Biochemist: The target is glutaredoxin from Dokdonella: MLRRTLLALALVVGTMSVAGAQPALSDIHAPKVTMYATATCGYCAKARTWFTEHDVQWEERDIEKSASAAAEWKAAGGVGTPLIVIGEAKINGFDEAKIGAELAKYAGKRS

The starting nanobody is: QVQLQESGGGLVQPGGSLRLSCAASGFTLGEYSMSWVRQAPGEGREWVSSIRGFFGSTYYADSVKGRFTIARDNVKNTLYLLMDSLKSDDTAVYYCARSKGATGIYDSWGQGTQVTVSS

In silico complex, binder last:
Amino acid sequence: MLRRTLLALALVVGTMSVAGAQPALSDIHAPKVTMYATATCGYCAKARTWFTEHDVQWEERDIEKSASAAAEWKAAGGVGTPLIVIGEAKINGFDEAKIGAELAKYAGKRS
Amino acid sequence: QVQLQESGGGLVQPGGSLRLSCAASGFTLGEYSMSWVRQAPGEGREWVSSIRGFFGSTYYADSVKGRFTIARDNVKNTLYLLMDSLKSDDTAVYYCARSKGATGIYDSWGQGTQVTVSS
Repeated sequence: MLRRTLLALALVVGTMSVAGAQPALSDIHAPKVTMYATATCGYCAKARTWFTEHDVQWEERDIEKSASAAAEWKAAGGVGTPLIVIGEAKINGFDEAKIGAELAKYAGKRS
Repeated sequence: QVQLQESGGGLVQPGGSLRLSCAASGFTLGEYSMSWVRQAPGEGREWVSSIRGFFGSTYYADSVKGRFTIARDNVKNTLYLLMDSLKSDDTAVYYCARSKGATGIYDSWGQGTQVTVSS
């Protein structure tokens, strides 16, 4: 009965990390963001990455998998995908400058 | 190229005030969630405060609430930490960091600025 004990030497690579939990960022004044998309849409994939990188939460509606999403997309004036709706603004295509400008309107209330 | 440079640290007596600055280049600061993180001697890094990209909502660790204010100037592309009622426990190197998403993972750090609170 041959048993070989392997001593695994764990190599710890130092990283710059923050110890402890930090709270998840949330914002009760953030606008509702909806993206009408398809699974294979290239600009939709770019939009998902951009939203994640900029800490923007969004709801996604697949217009090929949902008849109600397709109807909403058409009623909102969708022309291809993505259609990005921020509050009442409707942005056809992944236009970073327009999306950023629209989101910036929700920066801190001043009333 | 993303760069962050802190300044404004120094020696201050308990009860005093300081304003830290973090100059950002290579990206639009107002579009990203930004944080201040500090490291006291012999300690790990501790989250202090954050400001959310676009919307500007602010968040604070319990240890600094009511004493510290995070702010930004999007024209100057600069993040601030206004520190009032400083205590010896606030002695640390203060770092400016850019968030990677909402999970508290940071993809860019400054080199830090020393804050020393001593009587």

Structural biologist: All structures and binding effects here are computed predictions, with no experimental measurements behind them.

Biochemist: The first trial changes binder serine 99 to glutamine and lysine 100 to arginine, both in CDR3. Ser99 grazes target Glu53, and Lys100 has no steady partner. Does this sacrifice binding strength?

Structural biologist: No, predicted strength improves, and this becomes the reference, the design that later mutations build on. The binder shifts, with Gln99 hydrogen-bonding to target Asp55 and Arg100 forming a salt bridge with target Glu53. Both plausibly suit this acidic patch, though their contributions aren't separated.

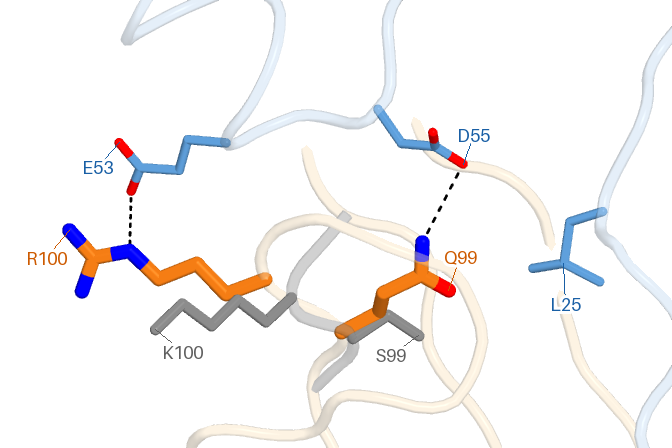
Serine 99 to glutamine and lysine 100 to arginine in the new pose, with old side chains gray, new ones orange, and target Leu25, Glu53 and Asp55 blue. Here and below, any dashes link polar atoms that lie close in one sampled model; the description keeps to bonds found in a majority of the models.

Biochemist: Imagine changing serine 33 to tyrosine in CDR1 and threonine 103 to asparagine in CDR3. Ser33 brushes target Leu25, while Thr103 bonds to that residue's backbone and rests against target Gln22 and Ala24. How would affinity compare?

Structural biologist: Predicted affinity is far lower than the reference's, and no reliable pose emerges. Tyrosine may be too bulky here, but either mutation could be responsible.

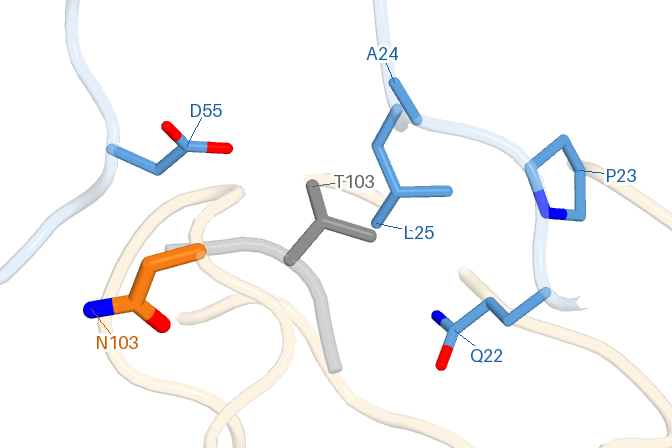
Threonine 103 to asparagine, overlaid on the reference pose near target Gln22, Ala24 and Leu25.

Biochemist: Next come glycine 30 to serine, at a CDR1 position with no steady contact, and glutamine 99 to isoleucine, replacing a partner of target Asp55. Where does this variant land?

Structural biologist: Far below the reference in the predictions. Ser30 finds no partner, Ile99 only skims target Glu53, and the binder shifts, losing contacts with target Val18, Gln22 and Leu25. Isoleucine's side chain cannot hydrogen-bond to Asp55, which may contribute.

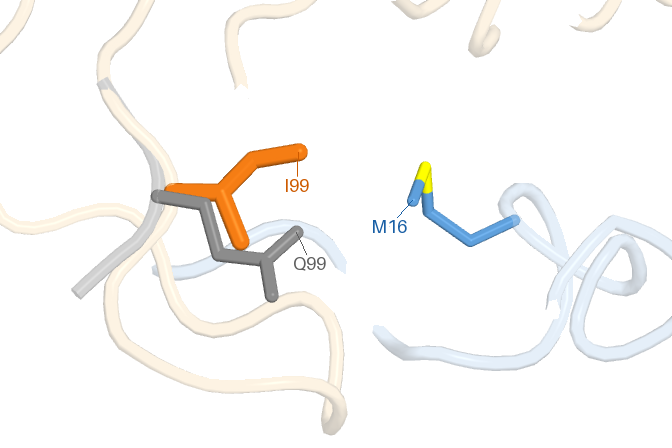
Glutamine 99 to isoleucine in the new pose, with target Met16.

Biochemist: How do tyrosine 32 to leucine in CDR1 and glycine 104 to alanine in CDR3 alter recognition? Tyr32 lies against target Glu53 and His54, hydrogen-bonding to the former, and Gly104 grazes target Gln22.

Structural biologist: Modelled recognition worsens sharply. Leu32 keeps His54 but loses Glu53, and Ala104 makes no lasting contact. Losing tyrosine's ring and hydroxyl could matter, as could restricting the loop by replacing glycine.

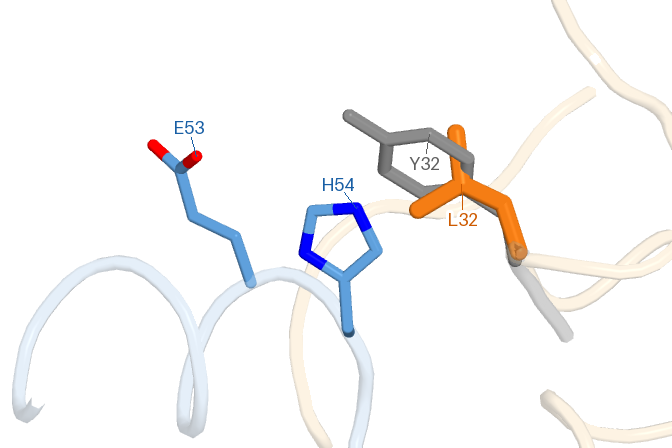
Tyrosine 32 to leucine beside target Glu53 and His54.

Biochemist: Does tyrosine 32 to threonine alone, at that same contact with target Glu53 and His54, cost binding strength?

Structural biologist: Yes, predicted strength falls greatly, and the binder cannot be placed with confidence. Threonine has a hydroxyl too, but probably lacks the reach and broad surface to engage both residues.

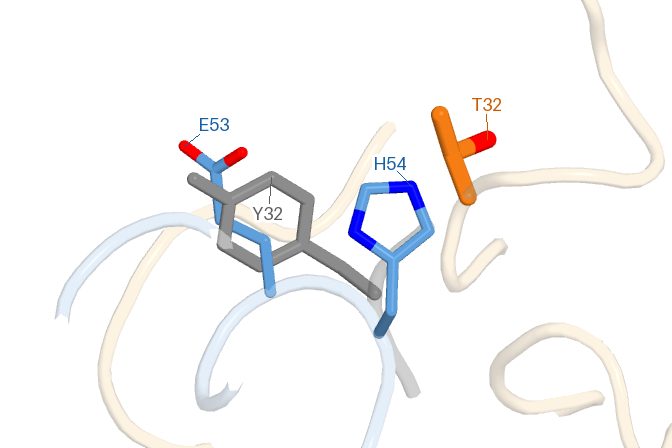
Tyrosine 32 to threonine beside target Glu53 and His54.

Biochemist: Suppose we change serine 33 to glutamine, beside target Leu25, and phenylalanine 55 to histidine in CDR2. Phe55 nestles against target Asp27, Ala30, Pro31, Leu103 and Tyr106. How would affinity compare?

Structural biologist: It is predicted to be much lower, with no dependable pose. A polar histidine may suit that largely hydrophobic patch poorly, or glutamine may crowd position 33.

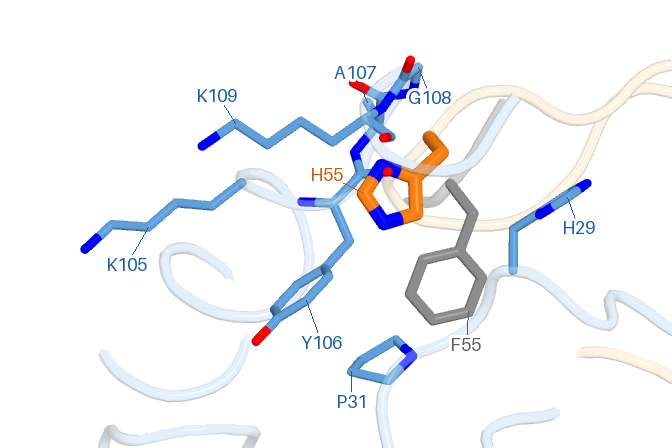
Phenylalanine 55 to histidine, overlaid on the reference pose near target His29, Pro31 and Tyr106.

Biochemist: Where does a variant with glycine 53 to alanine and phenylalanine 55 to tyrosine land? Both are in CDR2, where Gly53 has no steady contact and Phe55 covers that same patch.

Structural biologist: Above the reference in predicted binding, so both mutations carry forward. Ala53 brushes target His54. Tyr55 keeps the packing, except against Asp27, and its backbone bonds to that of target Gly108. Binder Ser33 also gains a hydrogen bond to target Asp55. The loop may sit more favorably, though this trial can't say which mutation helps.

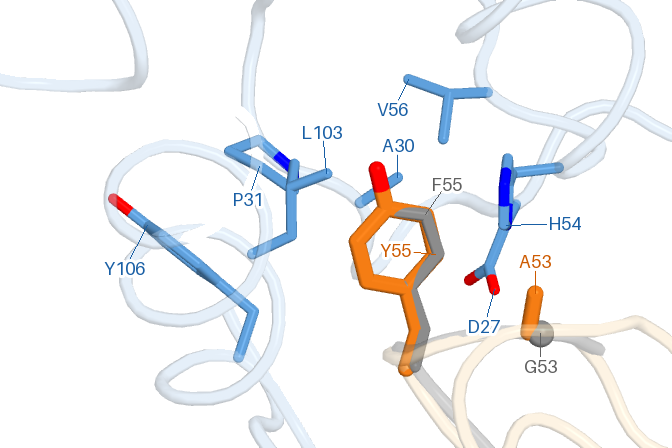
Glycine 53 to alanine and phenylalanine 55 to tyrosine, with target Ala30, Pro31, His54, Leu103 and Tyr106.

Biochemist: How do serine 50 to tryptophan and arginine 52 to tyrosine, also in CDR2, affect recognition? Ser50 hydrogen-bonds to target Gln22, and Arg52 forms salt bridges with target Asp27 and Asp55.

Structural biologist: Computed recognition is far worse, and the binding arrangement becomes uncertain. Tyrosine cannot supply a positive charge between two aspartates, and tryptophan may not fit where serine does.

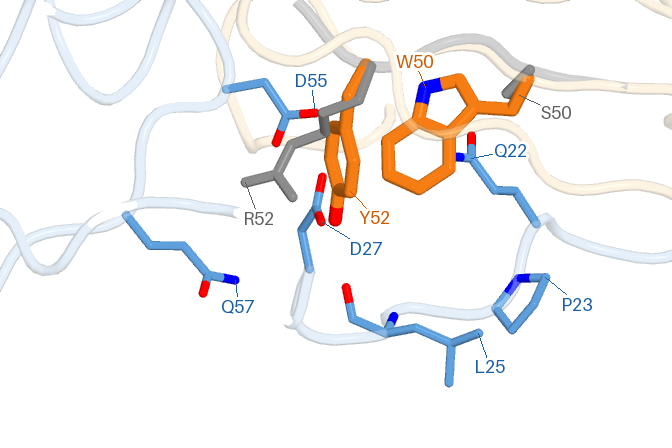
Serine 50 to tryptophan and arginine 52 to tyrosine, overlaid on the reference pose near target Gln22, Asp27 and Asp55.

Biochemist: Still in CDR2, do tyrosine 55 to leucine and tyrosine 59 to arginine sacrifice strength? Tyr55 covers the hydrophobic patch, and Tyr59 leans on target Leu25.

Structural biologist: Yes, predicted strength drops. Leu55 retains target Ala30 and Tyr106 but loses Pro31, Leu103 and the Gly108 bond, while Arg59 meets target Pro23. Leucine seems to fill the patch less fully than a ring, although the arginine may share the blame.

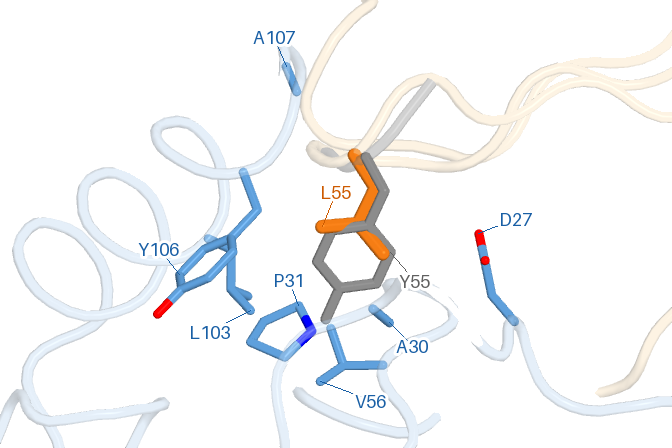
Tyrosine 55 to leucine among target Ala30, Pro31, Leu103 and Tyr106.

Biochemist: Picture phenylalanine 54 to serine in CDR2 with isoleucine 105 to histidine in CDR3. Phe54 sits among target Trp50, His54, Val56, Gly100 and Leu103, whereas Ile105 has no stable contact. What happens to affinity?

Structural biologist: Expected affinity is far below the reference's, with no trustworthy pose. Serine would probably leave that hydrophobic pocket unfilled, though the histidine's effect isn't isolated.

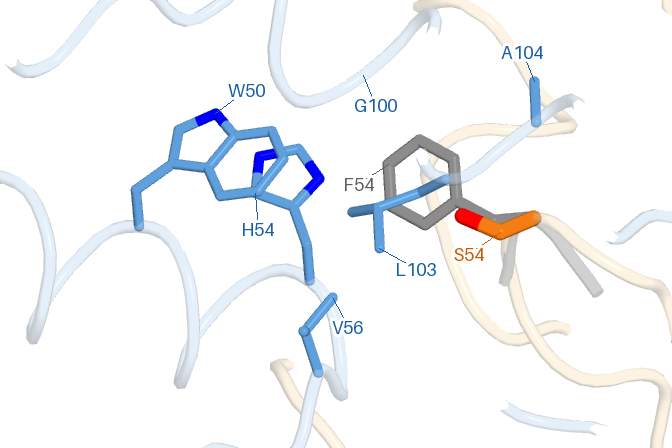
Phenylalanine 54 to serine, overlaid on the reference pose near target Trp50, Val56 and Leu103.

Biochemist: Take serine 57 to histidine in CDR2 with arginine 100 to tyrosine. Ser57 hydrogen-bonds to target Asp27, and Arg100 pairs with target Glu53. Where does that land?

Structural biologist: Far below the reference, as modelled. His57 still bonds to Asp27, but Tyr100 touches Glu53 without a salt bridge, and binder Ser33 lets go of target Asp55. The missing charge is a plausible contributor.

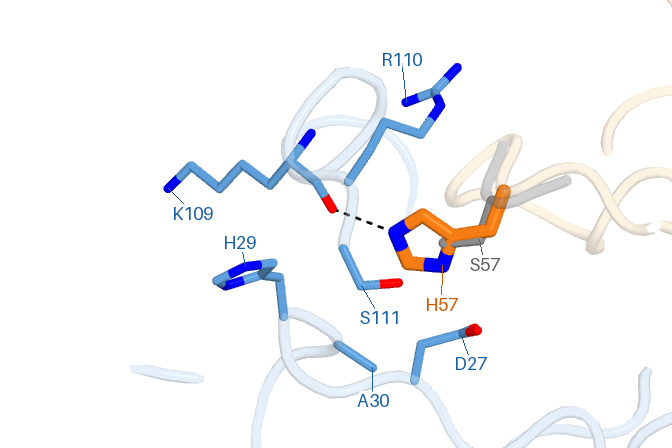
Serine 57 to histidine near target Asp27, His29 and Ala30.

Biochemist: How does isoleucine 105 to threonine alone alter recognition? That CDR3 residue has no steady target contact.

Structural biologist: Predicted recognition improves, making this the new reference. Thr105 has no steady contact either, but binder Tyr59 gains a hydrogen bond to target Asp27. Local contacts don't explain the gain, so the effect may be indirect.

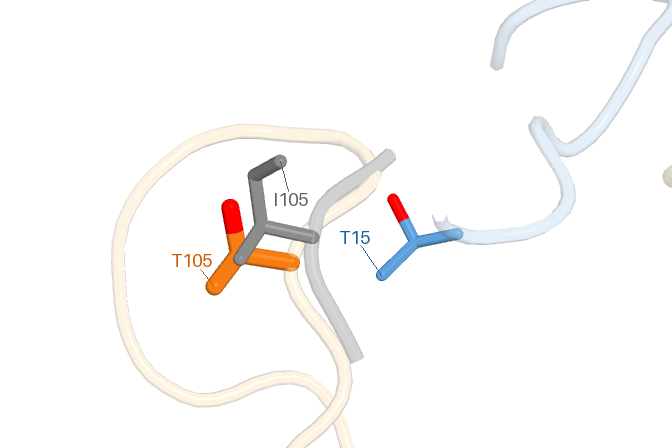
Isoleucine 105 to threonine, with target Thr15.

Biochemist: Do arginine 52 to histidine and alanine 53 to threonine give up strength? Arg52 bridges target Asp27 and Asp55, and Ala53 lightly touches target His54.

Structural biologist: Yes, the predicted loss is large, and no convincing pose remains. Histidine is shorter and mostly neutral, so it probably cannot span both aspartates. Threonine might also crowd the loop.

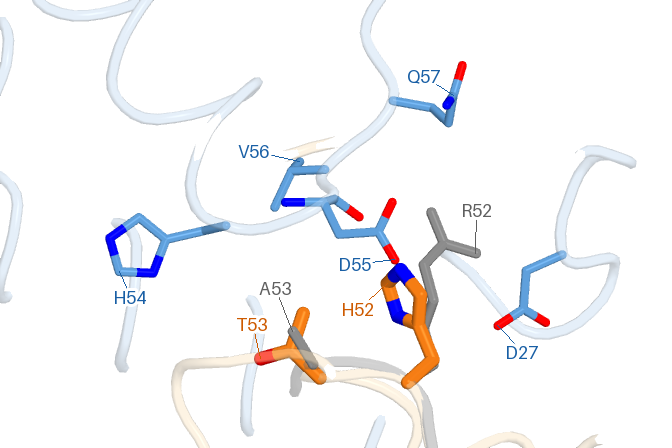
Arginine 52 to histidine and alanine 53 to threonine, overlaid on the reference pose near target Asp27, His54 and Asp55.

Biochemist: Imagine tyrosine 55 to phenylalanine, on the hydrophobic patch, with arginine 100 to lysine, at the salt bridge to target Glu53. How would affinity compare?

Structural biologist: Computed affinity is lower than the reference's. Phe55 keeps the same contacts, Lys100 touches Glu53 without the salt bridge, and binder Tyr59 loses its bond to target Asp27. Arginine's reach and shape may matter beyond its charge, but two things change here.

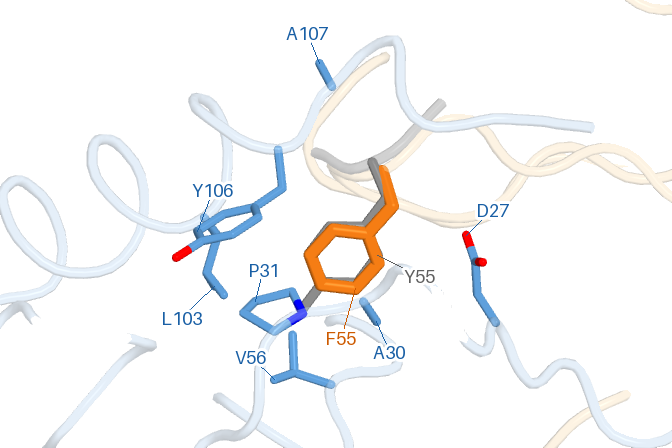
Tyrosine 55 to phenylalanine near target Asp27, Pro31 and Tyr106.

Biochemist: Where does tyrosine 55 to phenylalanine land by itself, on that same patch?

Structural biologist: Below the reference in predicted binding. The packing and the backbone bond to target Gly108 persist, but binder Tyr59 again loses target Asp27. So Tyr55's hydroxyl appears useful, perhaps indirectly, since no target bond is assigned to it.

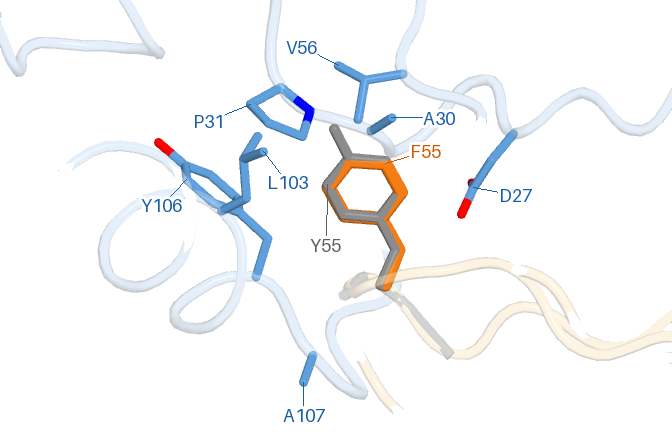
Tyrosine 55 to phenylalanine among target Ala30, Pro31, Leu103 and Tyr106.

Biochemist: How do tyrosine 32 to leucine and serine 50 to tyrosine change recognition? In this reference, Tyr32 rests on target His54, and Ser50 bonds to target Gln22.

Structural biologist: Recognition is predicted to worsen. Leu32 still meets His54, while Tyr50 bonds to target Asp55 in place of Gln22. That new bond apparently doesn't make up for what the pair gives away.

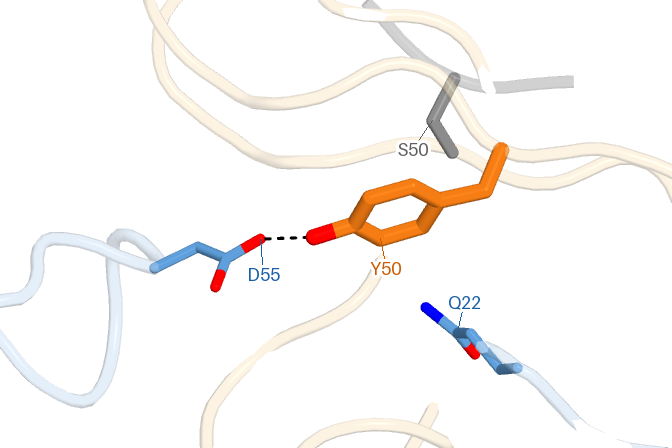
Serine 50 to tyrosine, with target Gln22 and Asp55.

Biochemist: Do phenylalanine 54 to isoleucine and threonine 103 to phenylalanine sacrifice strength? Phe54 occupies the pocket by target Trp50, and Thr103 lies against target Gln22.

Structural biologist: Yes, modelled strength falls steeply, leaving the pose unresolved. The pocket may need a flat ring rather than just any hydrophobic group, or Phe103 may be too large beside Gln22.

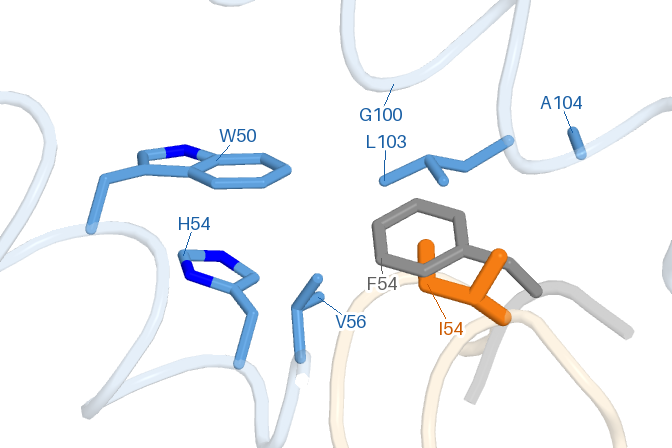
Phenylalanine 54 to isoleucine, with target Trp50, Val56 and Leu103.

Biochemist: Consider a binder differing from the reference only by tyrosine 32 to leucine, at the contact with target His54. How does affinity compare?

Structural biologist: Predicted affinity is lower. Leu32 keeps His54, and new contacts appear elsewhere with target Met16 and Glu53, but binder Ser33 loses its packing against target Asp55, and Tyr59 its bond to target Asp27. With threonine also faring poorly here, the tyrosine probably helps seat the wider interface.

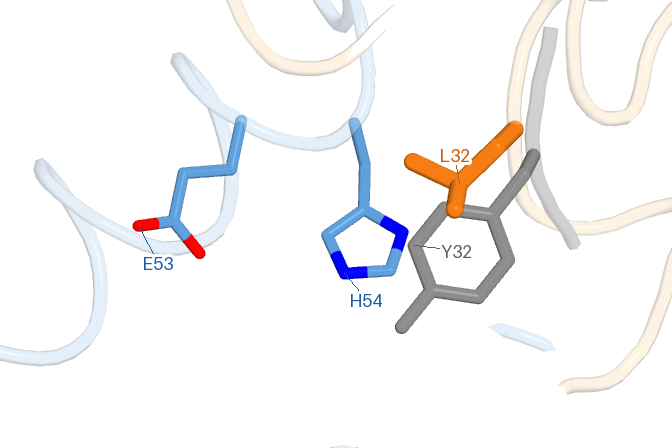
Tyrosine 32 to leucine next to target Glu53 and His54.

Biochemist: Which design comes out best overall?

Structural biologist: The one combining glycine 53 to alanine, phenylalanine 55 to tyrosine, serine 99 to glutamine, lysine 100 to arginine and isoleucine 105 to threonine. It is predicted to bind far better than the start, with a confidently modelled interface.

Its sequence is: QVQLQESGGGLVQPGGSLRLSCAASGFTLGEYSMSWVRQAPGEGREWVSSIRAFYGSTYYADSVKGRFTIARDNVKNTLYLLMDSLKSDDTAVYYCARQRGATGTYDSWGQGTQVTVSS

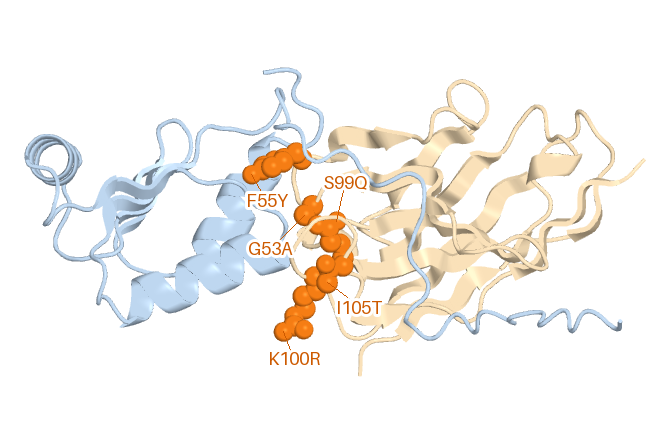
The whole final complex, with the target pale blue, the binder pale orange and the mutated side chains as orange spheres.

Biochemist: So what does this target want from a binder?

Structural biologist: The predictions favor two aromatic residues in CDR2: Phe54 against target Trp50, Val56 and Leu103, and Tyr55 against target Ala30, Pro31 and Tyr106. They also favor arginines facing the acids, with binder Arg52 between target Asp27 and Asp55, and Arg100 at target Glu53. Around these, binder Tyr32 covers target His54, Ser57 and Tyr59 bond to target Asp27, and the small polar residues Ser33, Ser50 and Thr103 meet target Asp55 or Gln22. Threonine is preferred to isoleucine at binder position 105, despite making no steady contact.

The predictions argue against replacing either tyrosine at binder positions 32 and 55, where single mutations show the cost. They also disfavor removing the Phe54 ring, replacing either arginine, or enlarging binder positions 33, 50 and 103, though those lessons rest on paired mutations and are less certain.